# Mutating a nanobody against quinol monooxygenase

The target is quinol monooxygenase from Halobacteria.

Target sequence: MWPELSKIVLHASFPIDPDRRDEALELVDDLVEQSQAEDGMIEYRATTDVQDSNVIRFFEQYEDAEAFESHTETAHFQEFEAALPDLLAGEPEVIRFDIDSATELEL

Starting nanobody, numbered sequentially rather than by an antibody scheme: QVQLVESGGGLVQPGGSLRLSCAASGFSMDTYSHYWVRQAPGKGPEWLSHMSRKGDTTKYTDSVKGRFTISRDNAKNTLYLQMNSLKPDDTAVYYCVALDVYTRFKFYWGQGTQVTVSS

Structure prediction before any mutation:
Amino acid sequence: MWPELSKIVLHASFPIDPDRRDEALELVDDLVEQSQAEDGMIEYRATTDVQDSNVIRFFEQYEDAEAFESHTETAHFQEFEAALPDLLAGEPEVIRFDIDSATELEL
Amino acid sequence: QVQLVESGGGLVQPGGSLRLSCAASGFSMDTYSHYWVRQAPGKGPEWLSHMSRKGDTTKYTDSVKGRFTISRDNAKNTLYLQMNSLKPDDTAVYYCVALDVYTRFKFYWGQGTQVTVSS
Repeated sequence: MWPELSKIVLHASFPIDPDRRDEALELVDDLVEQSQAEDGMIEYRATTDVQDSNVIRFFEQYEDAEAFESHTETAHFQEFEAALPDLLAGEPEVIRFDIDSATELEL
Repeated sequence: QVQLVESGGGLVQPGGSLRLSCAASGFSMDTYSHYWVRQAPGKGPEWLSHMSRKGDTTKYTDSVKGRFTISRDNAKNTLYLQMNSLKPDDTAVYYCVALDVYTRFKFYWGQGTQVTVSS
């Protein structure tokens, strides 16, 4: 039996300077669009937090760790990374999950 | 564990040049991305330049574009900032910053080196 590659899930929160919020949303919109076209990208979404509209949350799912590493090397991620410090109001929080499986529940 | 030590600051005349170095230890320089940041007295930090983890992409803020060049030497585990055509407005403490996005999302700062541009 071949071992299955682990899927990678990231949950992230980025507190944004309120004075730079519109700029941050534009940057993130471009990042999301381009990230969704990457090989090995299962899901890449960004939202604002209902309880704090200055927090951007990312939900990311990759086929494996190699896909996640490749994402961090893309031009669109590097553009985001370069601009990020000017946009932040505080420390980001990022949690990585190495998962065995994912099941879509029927509603 | 991760350490960054800046050097090469000093007093220089307007129009002069200076090269800053940032020696890294506790990690290989090609595993993190890097920034140069400066902070003048009474001002907030200004993020001047970025270099990607692989070193193949560089970005500059408009105020230094064409005058400053970020580079690194992986064999020496050292990041550089070449600063040309220096102006009094470039007077600041300059910091080297590394960003880990792969194992955790954390900015690591050096202690800074003073650059003073004055006649």

All structures and binding outcomes here are computed predictions, and none has been measured in an assay.

## Mutant 1: Ser52Tyr and Arg53Tyr

The binder bearing Ser52Tyr and Arg53Tyr is predicted to engage the target far less tightly than the reference, meaning the best design so far, initially the starting nanobody. In CDR2, Ser52 rests against target Gln78, while Arg53 forms salt bridges with target Glu69 and Glu73 and a hydrogen bond to Thr72. Tyrosine cannot replace that positive charge, which may matter, but the mutant has no reliable pose to inspect.

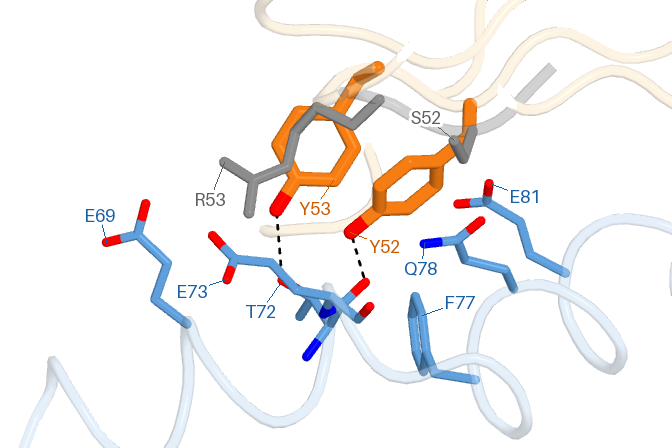
Arg53Tyr and Ser52Tyr near target Glu69, Thr72, Glu73 and Gln78, with old side chains gray, new ones orange and target residues blue. The close-ups each come from a single predicted structure, whose polar contacts are dashed; the text follows the consensus of the predictions, so the two can differ.

## Mutant 2: His50Tyr and Leu99Lys

In terms of predicted binding, His50Tyr with Leu99Lys makes the binder far inferior to the reference. Both original residues touch target Glu81; binder His50 also hydrogen-bonds to it and contacts target Ala82. Lysine could in principle pair with the glutamate, yet no convincing complex emerges. The larger tyrosine may not fit, or the lysine may be costly to bury.

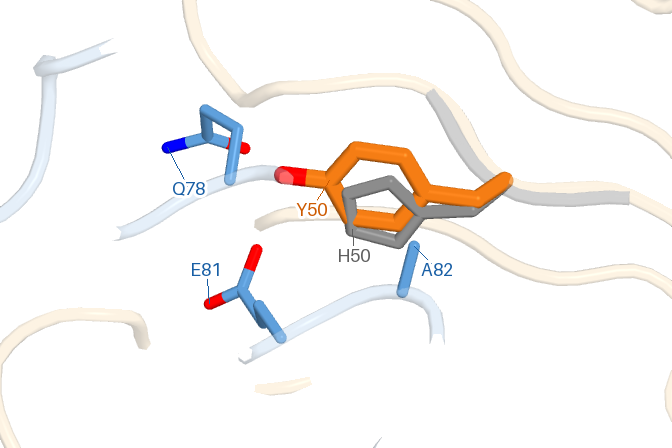
His50Tyr overlaid on the reference pose, beside target Gln78, Glu81 and Ala82.

## Mutant 3: Tyr102Phe and Phe105Leu

The model estimates that Tyr102Phe with Phe105Leu greatly diminishes binding. In CDR3, Tyr102 lies against target Phe68 and Glu69, and Phe105 occupies a hydrophobic patch formed by target Phe14, Leu84, Pro92 and Val94. Although both mutations look conservative, the mutant cannot be placed with confidence. I suspect leucine underfills the patch, but the pair does not isolate that effect.

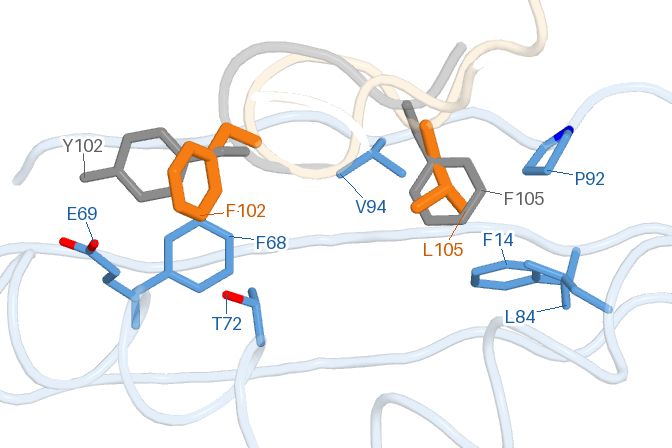
Phe105Leu and Tyr102Phe with target Phe14, Phe68, Glu69, Leu84, Pro92 and Val94.

## Mutant 4: Ser52Tyr and Phe105Tyr

When introduced into this binder, Ser52Tyr and Phe105Tyr severely impair modelled binding. Tyr52 gains a hydrogen bond to the backbone of target Thr72 and contact with Glu73, and binder Thr57 gains a hydrogen bond to target Gln78. However, binder Arg53 and Val101 lose their packing against target Glu73 and Thr72, respectively. Tyr105 keeps the same hydrophobic neighbours, where its hydroxyl may be poorly accommodated.

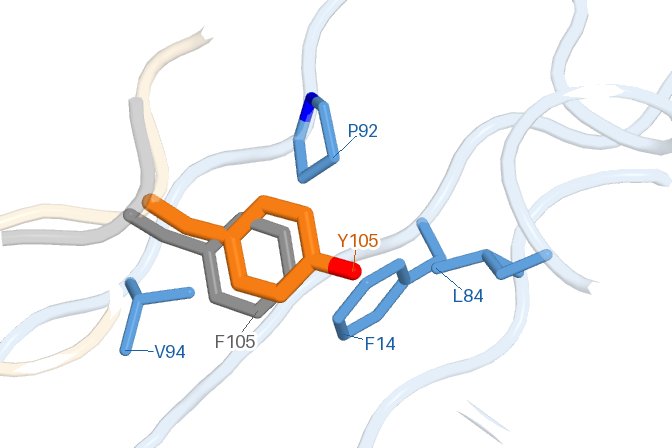
Phe105Tyr among target Phe14, Leu84, Pro92 and Val94.

## Mutant 5: Ser33Tyr and Tyr102Gln

Given Ser33Tyr and Tyr102Gln, the binder is expected to bind much worse. Ser33 in CDR1 originally hydrogen-bonds to target Glu81, and a tyrosine could crowd that spot. Glutamine at 102 would also offer target Phe68 less nonpolar surface. Both explanations are guesses, since the model finds no dependable binding mode.

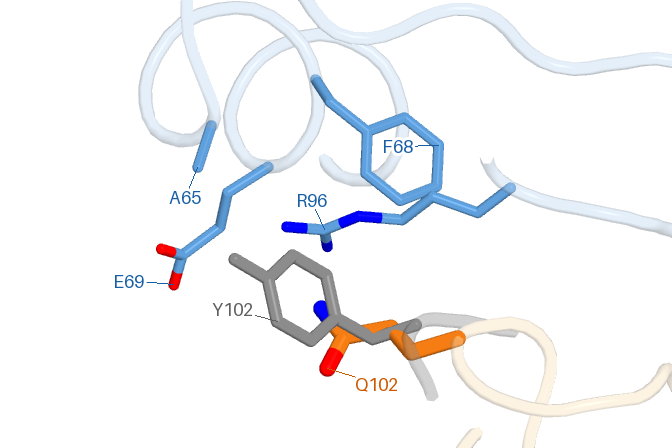
Tyr102Gln superimposed on the reference pose, near target Ala65, Phe68, Glu69 and Arg96.

## Mutant 6: Arg53Gly and Tyr102Trp

The binder bearing Arg53Gly and Tyr102Trp is computed to hold the target much less tightly than the reference does. Trp102 touches target Phe68 and Glu69, just as tyrosine does. Gly53 makes no lasting contact, so both of arginine's salt bridges and its hydrogen bond disappear. That loss on an acidic helix seems the likelier cause.

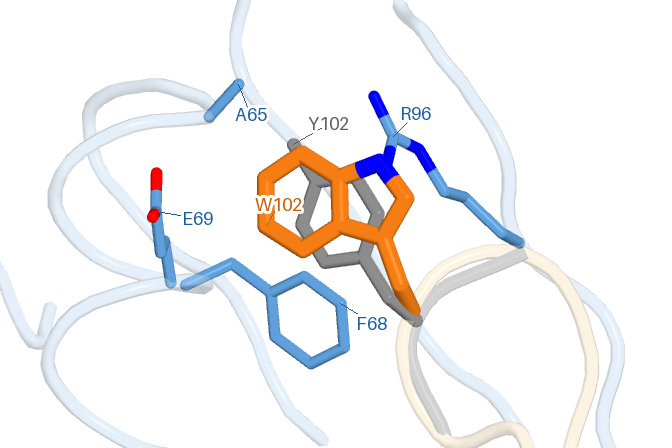
Tyr102Trp beside target Ala65, Phe68, Glu69 and Arg96.

## Mutant 7: Tyr102Leu and Thr103Glu

For predicted binding, Tyr102Leu with Thr103Glu makes the binder superior to the reference. Leu102 keeps contact with target Glu69 and trades Phe68 for Thr72, while binder Thr57 picks up a hydrogen bond to target Gln78. Binder position 103 has no persistent contact before or after. A compact hydrophobic residue may sit better against this helix, though an indirect effect of Glu103 is also possible. Both mutations carry forward into the new reference.

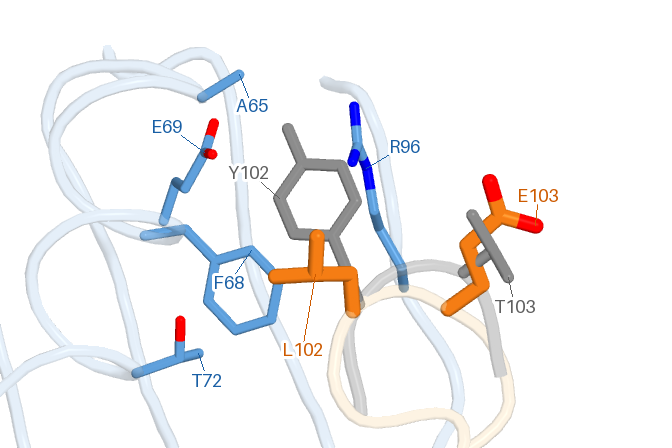
Tyr102Leu and Thr103Glu with target Phe68, Glu69, Thr72 and Arg96.

## Mutant 8: Tyr35Arg and Arg53Ile

The model estimates that Tyr35Arg with Arg53Ile sharply reduces binding. Arg35 preserves tyrosine's hydrogen bond to the backbone of target Glu81 and its packing against Pro85, and adds a salt bridge to Glu81. Ile53 only grazes target Thr72, giving up the bridges to Glu69 and Glu73, and binder Lys59 loses contact with target Ala82. The new ion pair apparently cannot offset these losses.

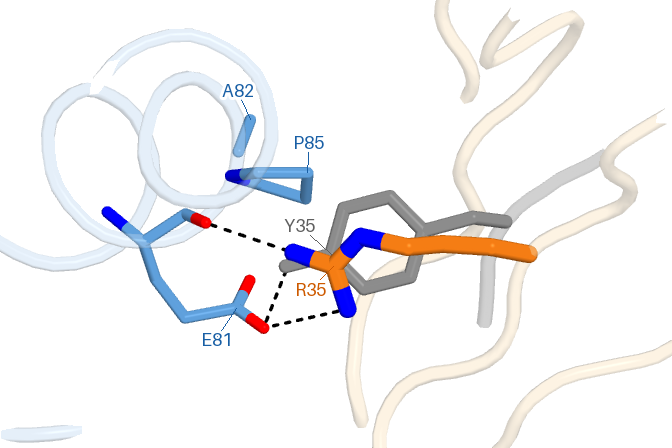
Tyr35Arg next to target Glu81, Ala82 and Pro85.

## Mutant 9: Ser33Asn and Lys59Val

Introducing Ser33Asn and Lys59Val strongly impairs predicted binding. Asn33 still hydrogen-bonds to target Glu81, and Val59 still touches target Ala82. Nearby, binder His50 shifts its packing from target Glu81 to Gln78, and binder Thr57 exchanges its hydrogen bond to Gln78 for simple contact. These changes hardly explain so large a drop. Crowding at 33 or losing a positive charge near an acidic surface might contribute.

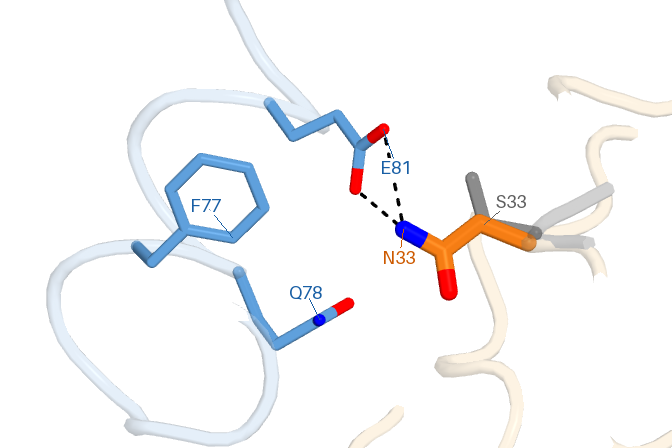
Ser33Asn with target Phe77, Gln78 and Glu81.

## Mutant 10: Phe105Leu and Phe107Pro

If the binder receives Phe105Leu and Phe107Pro, it is expected to bind far worse. In the reference, Phe107 covers target Pro85, Leu88 and Pro92, extending the hydrophobic contact made by binder Phe105. With both rings gone, the model cannot settle on a pose. Lost nonpolar surface is a plausible reason, and proline may also distort CDR3.

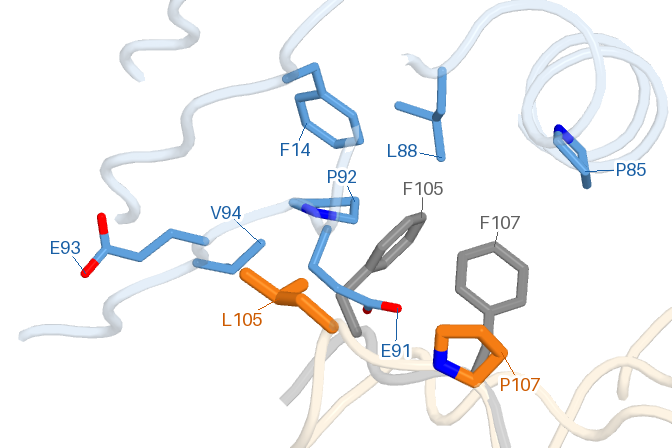
Phe105Leu and Phe107Pro laid over the reference pose, near target Phe14, Pro85, Leu88, Pro92 and Val94.

## Mutant 11: Arg53Ser and Asp56Ser

The binder bearing Arg53Ser and Asp56Ser is predicted to engage the target less tightly than the reference does. Ser53 loses the salt bridges to target Glu69 and Glu73, position 56 merely brushes target Gln78 either way, and binder Leu102 gains contact with target Phe68. The drop is milder than in the earlier Arg53 mutants, perhaps because removing Asp56 preserves the loop's net charge.

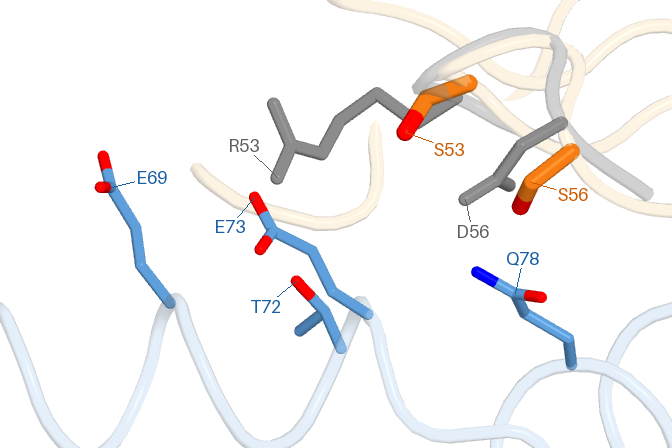
Arg53Ser and Asp56Ser with target Glu69, Thr72, Glu73 and Gln78.

## Mutant 12: Ser33Ala and Thr57Phe

In modelled binding, Ser33Ala with Thr57Phe puts the binder ahead of the reference. Both positions exchange a hydrogen bond for packing: Ala33 against target Glu81, and Phe57 across target Gln78 and Glu79. Binder Arg53 also loses its salt bridge to target Glu69. The ring may more than compensate by covering the methylene groups of those polar side chains, although neither mutation is tested alone. Both are kept in the new reference.

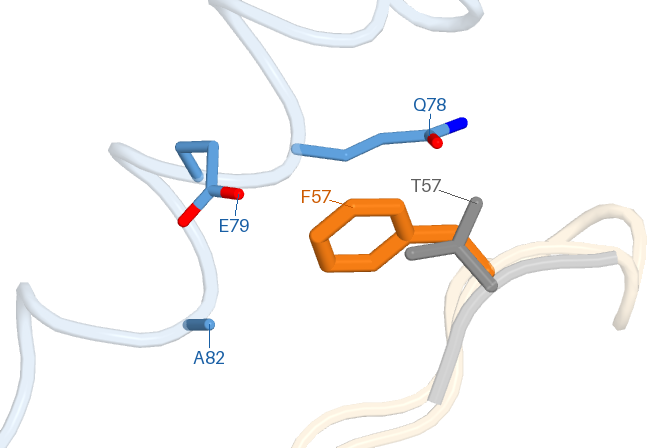
Thr57Phe beside target Gln78, Glu79 and Ala82.

## Mutant 13: Ala33Arg and Phe57Pro

By the model's estimate, Ala33Arg with Phe57Pro greatly weakens binding. No trustworthy pose remains. Arginine would complement target Glu81 in charge, but may be too large for the space alanine occupies. Proline removes the ring lying over target Gln78 and Glu79 and could strain the CDR2 backbone.

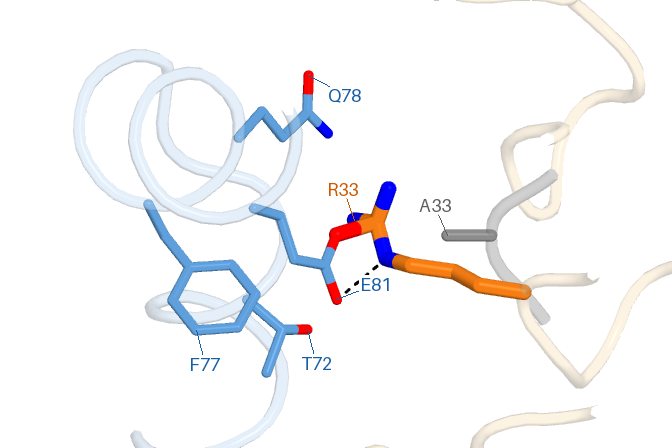
Ala33Arg near target Thr72, Phe77, Gln78 and Glu81.

## Mutant 14: Leu102Ile and Phe105Tyr

Placed in this binder, Leu102Ile and Phe105Tyr badly impair computed binding. Leu102 sits against target Thr72 in the reference, whereas Ile102 only skims Thr72 and Phe68. Tyr105 retains phenylalanine's partners, and binder Leu99 gains contact with target Glu81. Looser packing by the β-branched isoleucine, a hydroxyl in nonpolar surroundings, or both could be responsible.

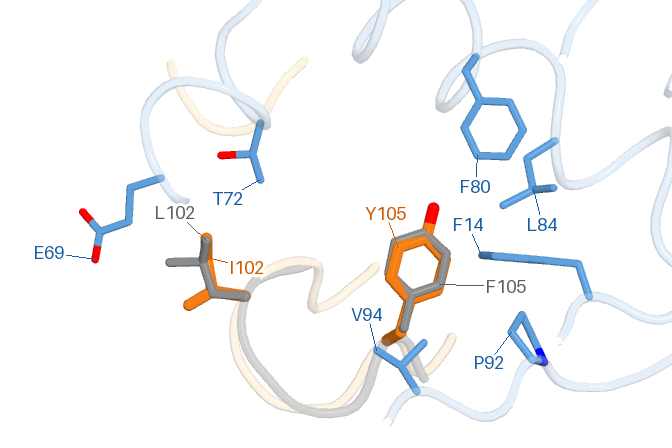
Phe105Tyr and Leu102Ile with target Phe14, Thr72, Leu84, Pro92 and Val94.

## Mutant 15: Tyr35His and Phe105Tyr

With Tyr35His and Phe105Tyr, the binder is expected to bind much worse. His35 still touches target Pro85 but lacks the hydrogen bond to the Glu81 backbone. That glutamate also loses its packing with binder Ala33 and its hydrogen bond from binder His50, which now bonds to target Gln78. Tyr105 stays on the hydrophobic patch, so the disrupted Glu81 network may add to any cost of its hydroxyl.

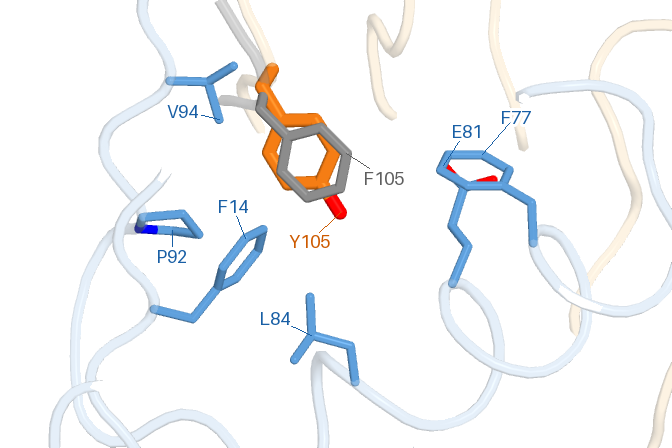
Phe105Tyr with target Phe14, Phe77, Glu81, Leu84, Pro92 and Val94.

## Mutant 16: Leu102Ser and Phe107Lys

The binder bearing Leu102Ser and Phe107Lys is predicted to engage the target far less tightly than the reference does. Its placement is too uncertain to assign contacts. Serine probably offers target Thr72 less packing than leucine, and lysine would bring a charge to the nonpolar surface of target Pro85, Leu88 and Pro92.

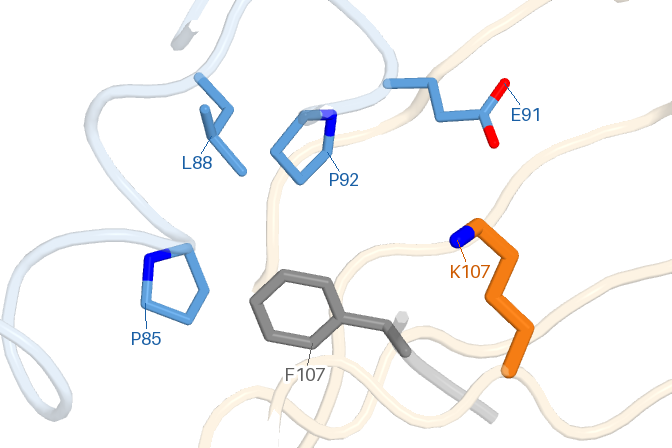
Phe107Lys near target Pro85, Leu88, Glu91 and Pro92.

## The resulting design and what the predictions favor

Mutant 12 is the best design overall, carrying Ser33Ala, Thr57Phe, Tyr102Leu and Thr103Glu. It is predicted to bind better than the starting nanobody, with a confidently modelled interface.

Final sequence: QVQLVESGGGLVQPGGSLRLSCAASGFSMDTYAHYWVRQAPGKGPEWLSHMSRKGDFTKYTDSVKGRFTISRDNAKNTLYLQMNSLKPDDTAVYYCVALDVLERFKFYWGQGTQVTVSS

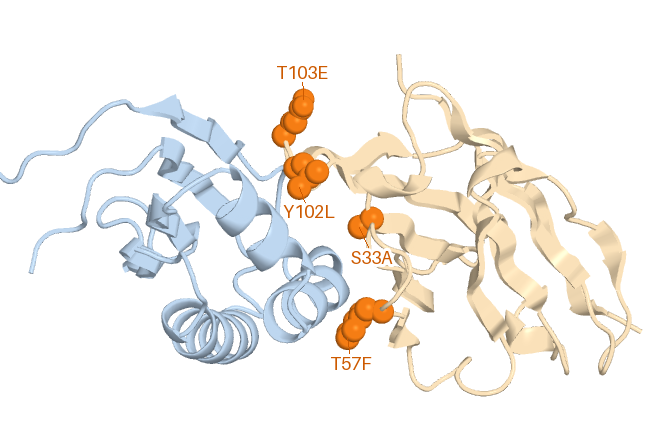
The whole final complex, with the target pale blue, the binder pale orange, and the Ser33Ala, Thr57Phe, Tyr102Leu and Thr103Glu side chains as orange spheres.

Because the mutations come in pairs, preferences at single positions are inferences. On the target's hydrophobic surface, spanning Phe14, Leu84, Pro85, Leu88, Pro92 and Val94, the predictions favor phenylalanine at binder positions 105 and 107. Framework Trp47, never mutated, lies alongside on target Pro85 and Asp86.

Around target Glu81, they favor a small residue at binder position 33 and hydrogen bonds from binder Tyr35 and His50. Positive charge appears useful at binder Arg53 and Lys59, which pair with target Glu73 and Glu79 in the final design. Nonpolar packing completes the interface, with binder Phe57 over target Gln78 and Glu79, and binder Val101 and Leu102 against target Thr72.

The predictions argue against bulk at binder position 33, removing Arg53, leucine or tyrosine at 105, proline at 57 or 107, and lysine at 107. They also give no support to adding positive charge around target Glu81 simply because it is acidic.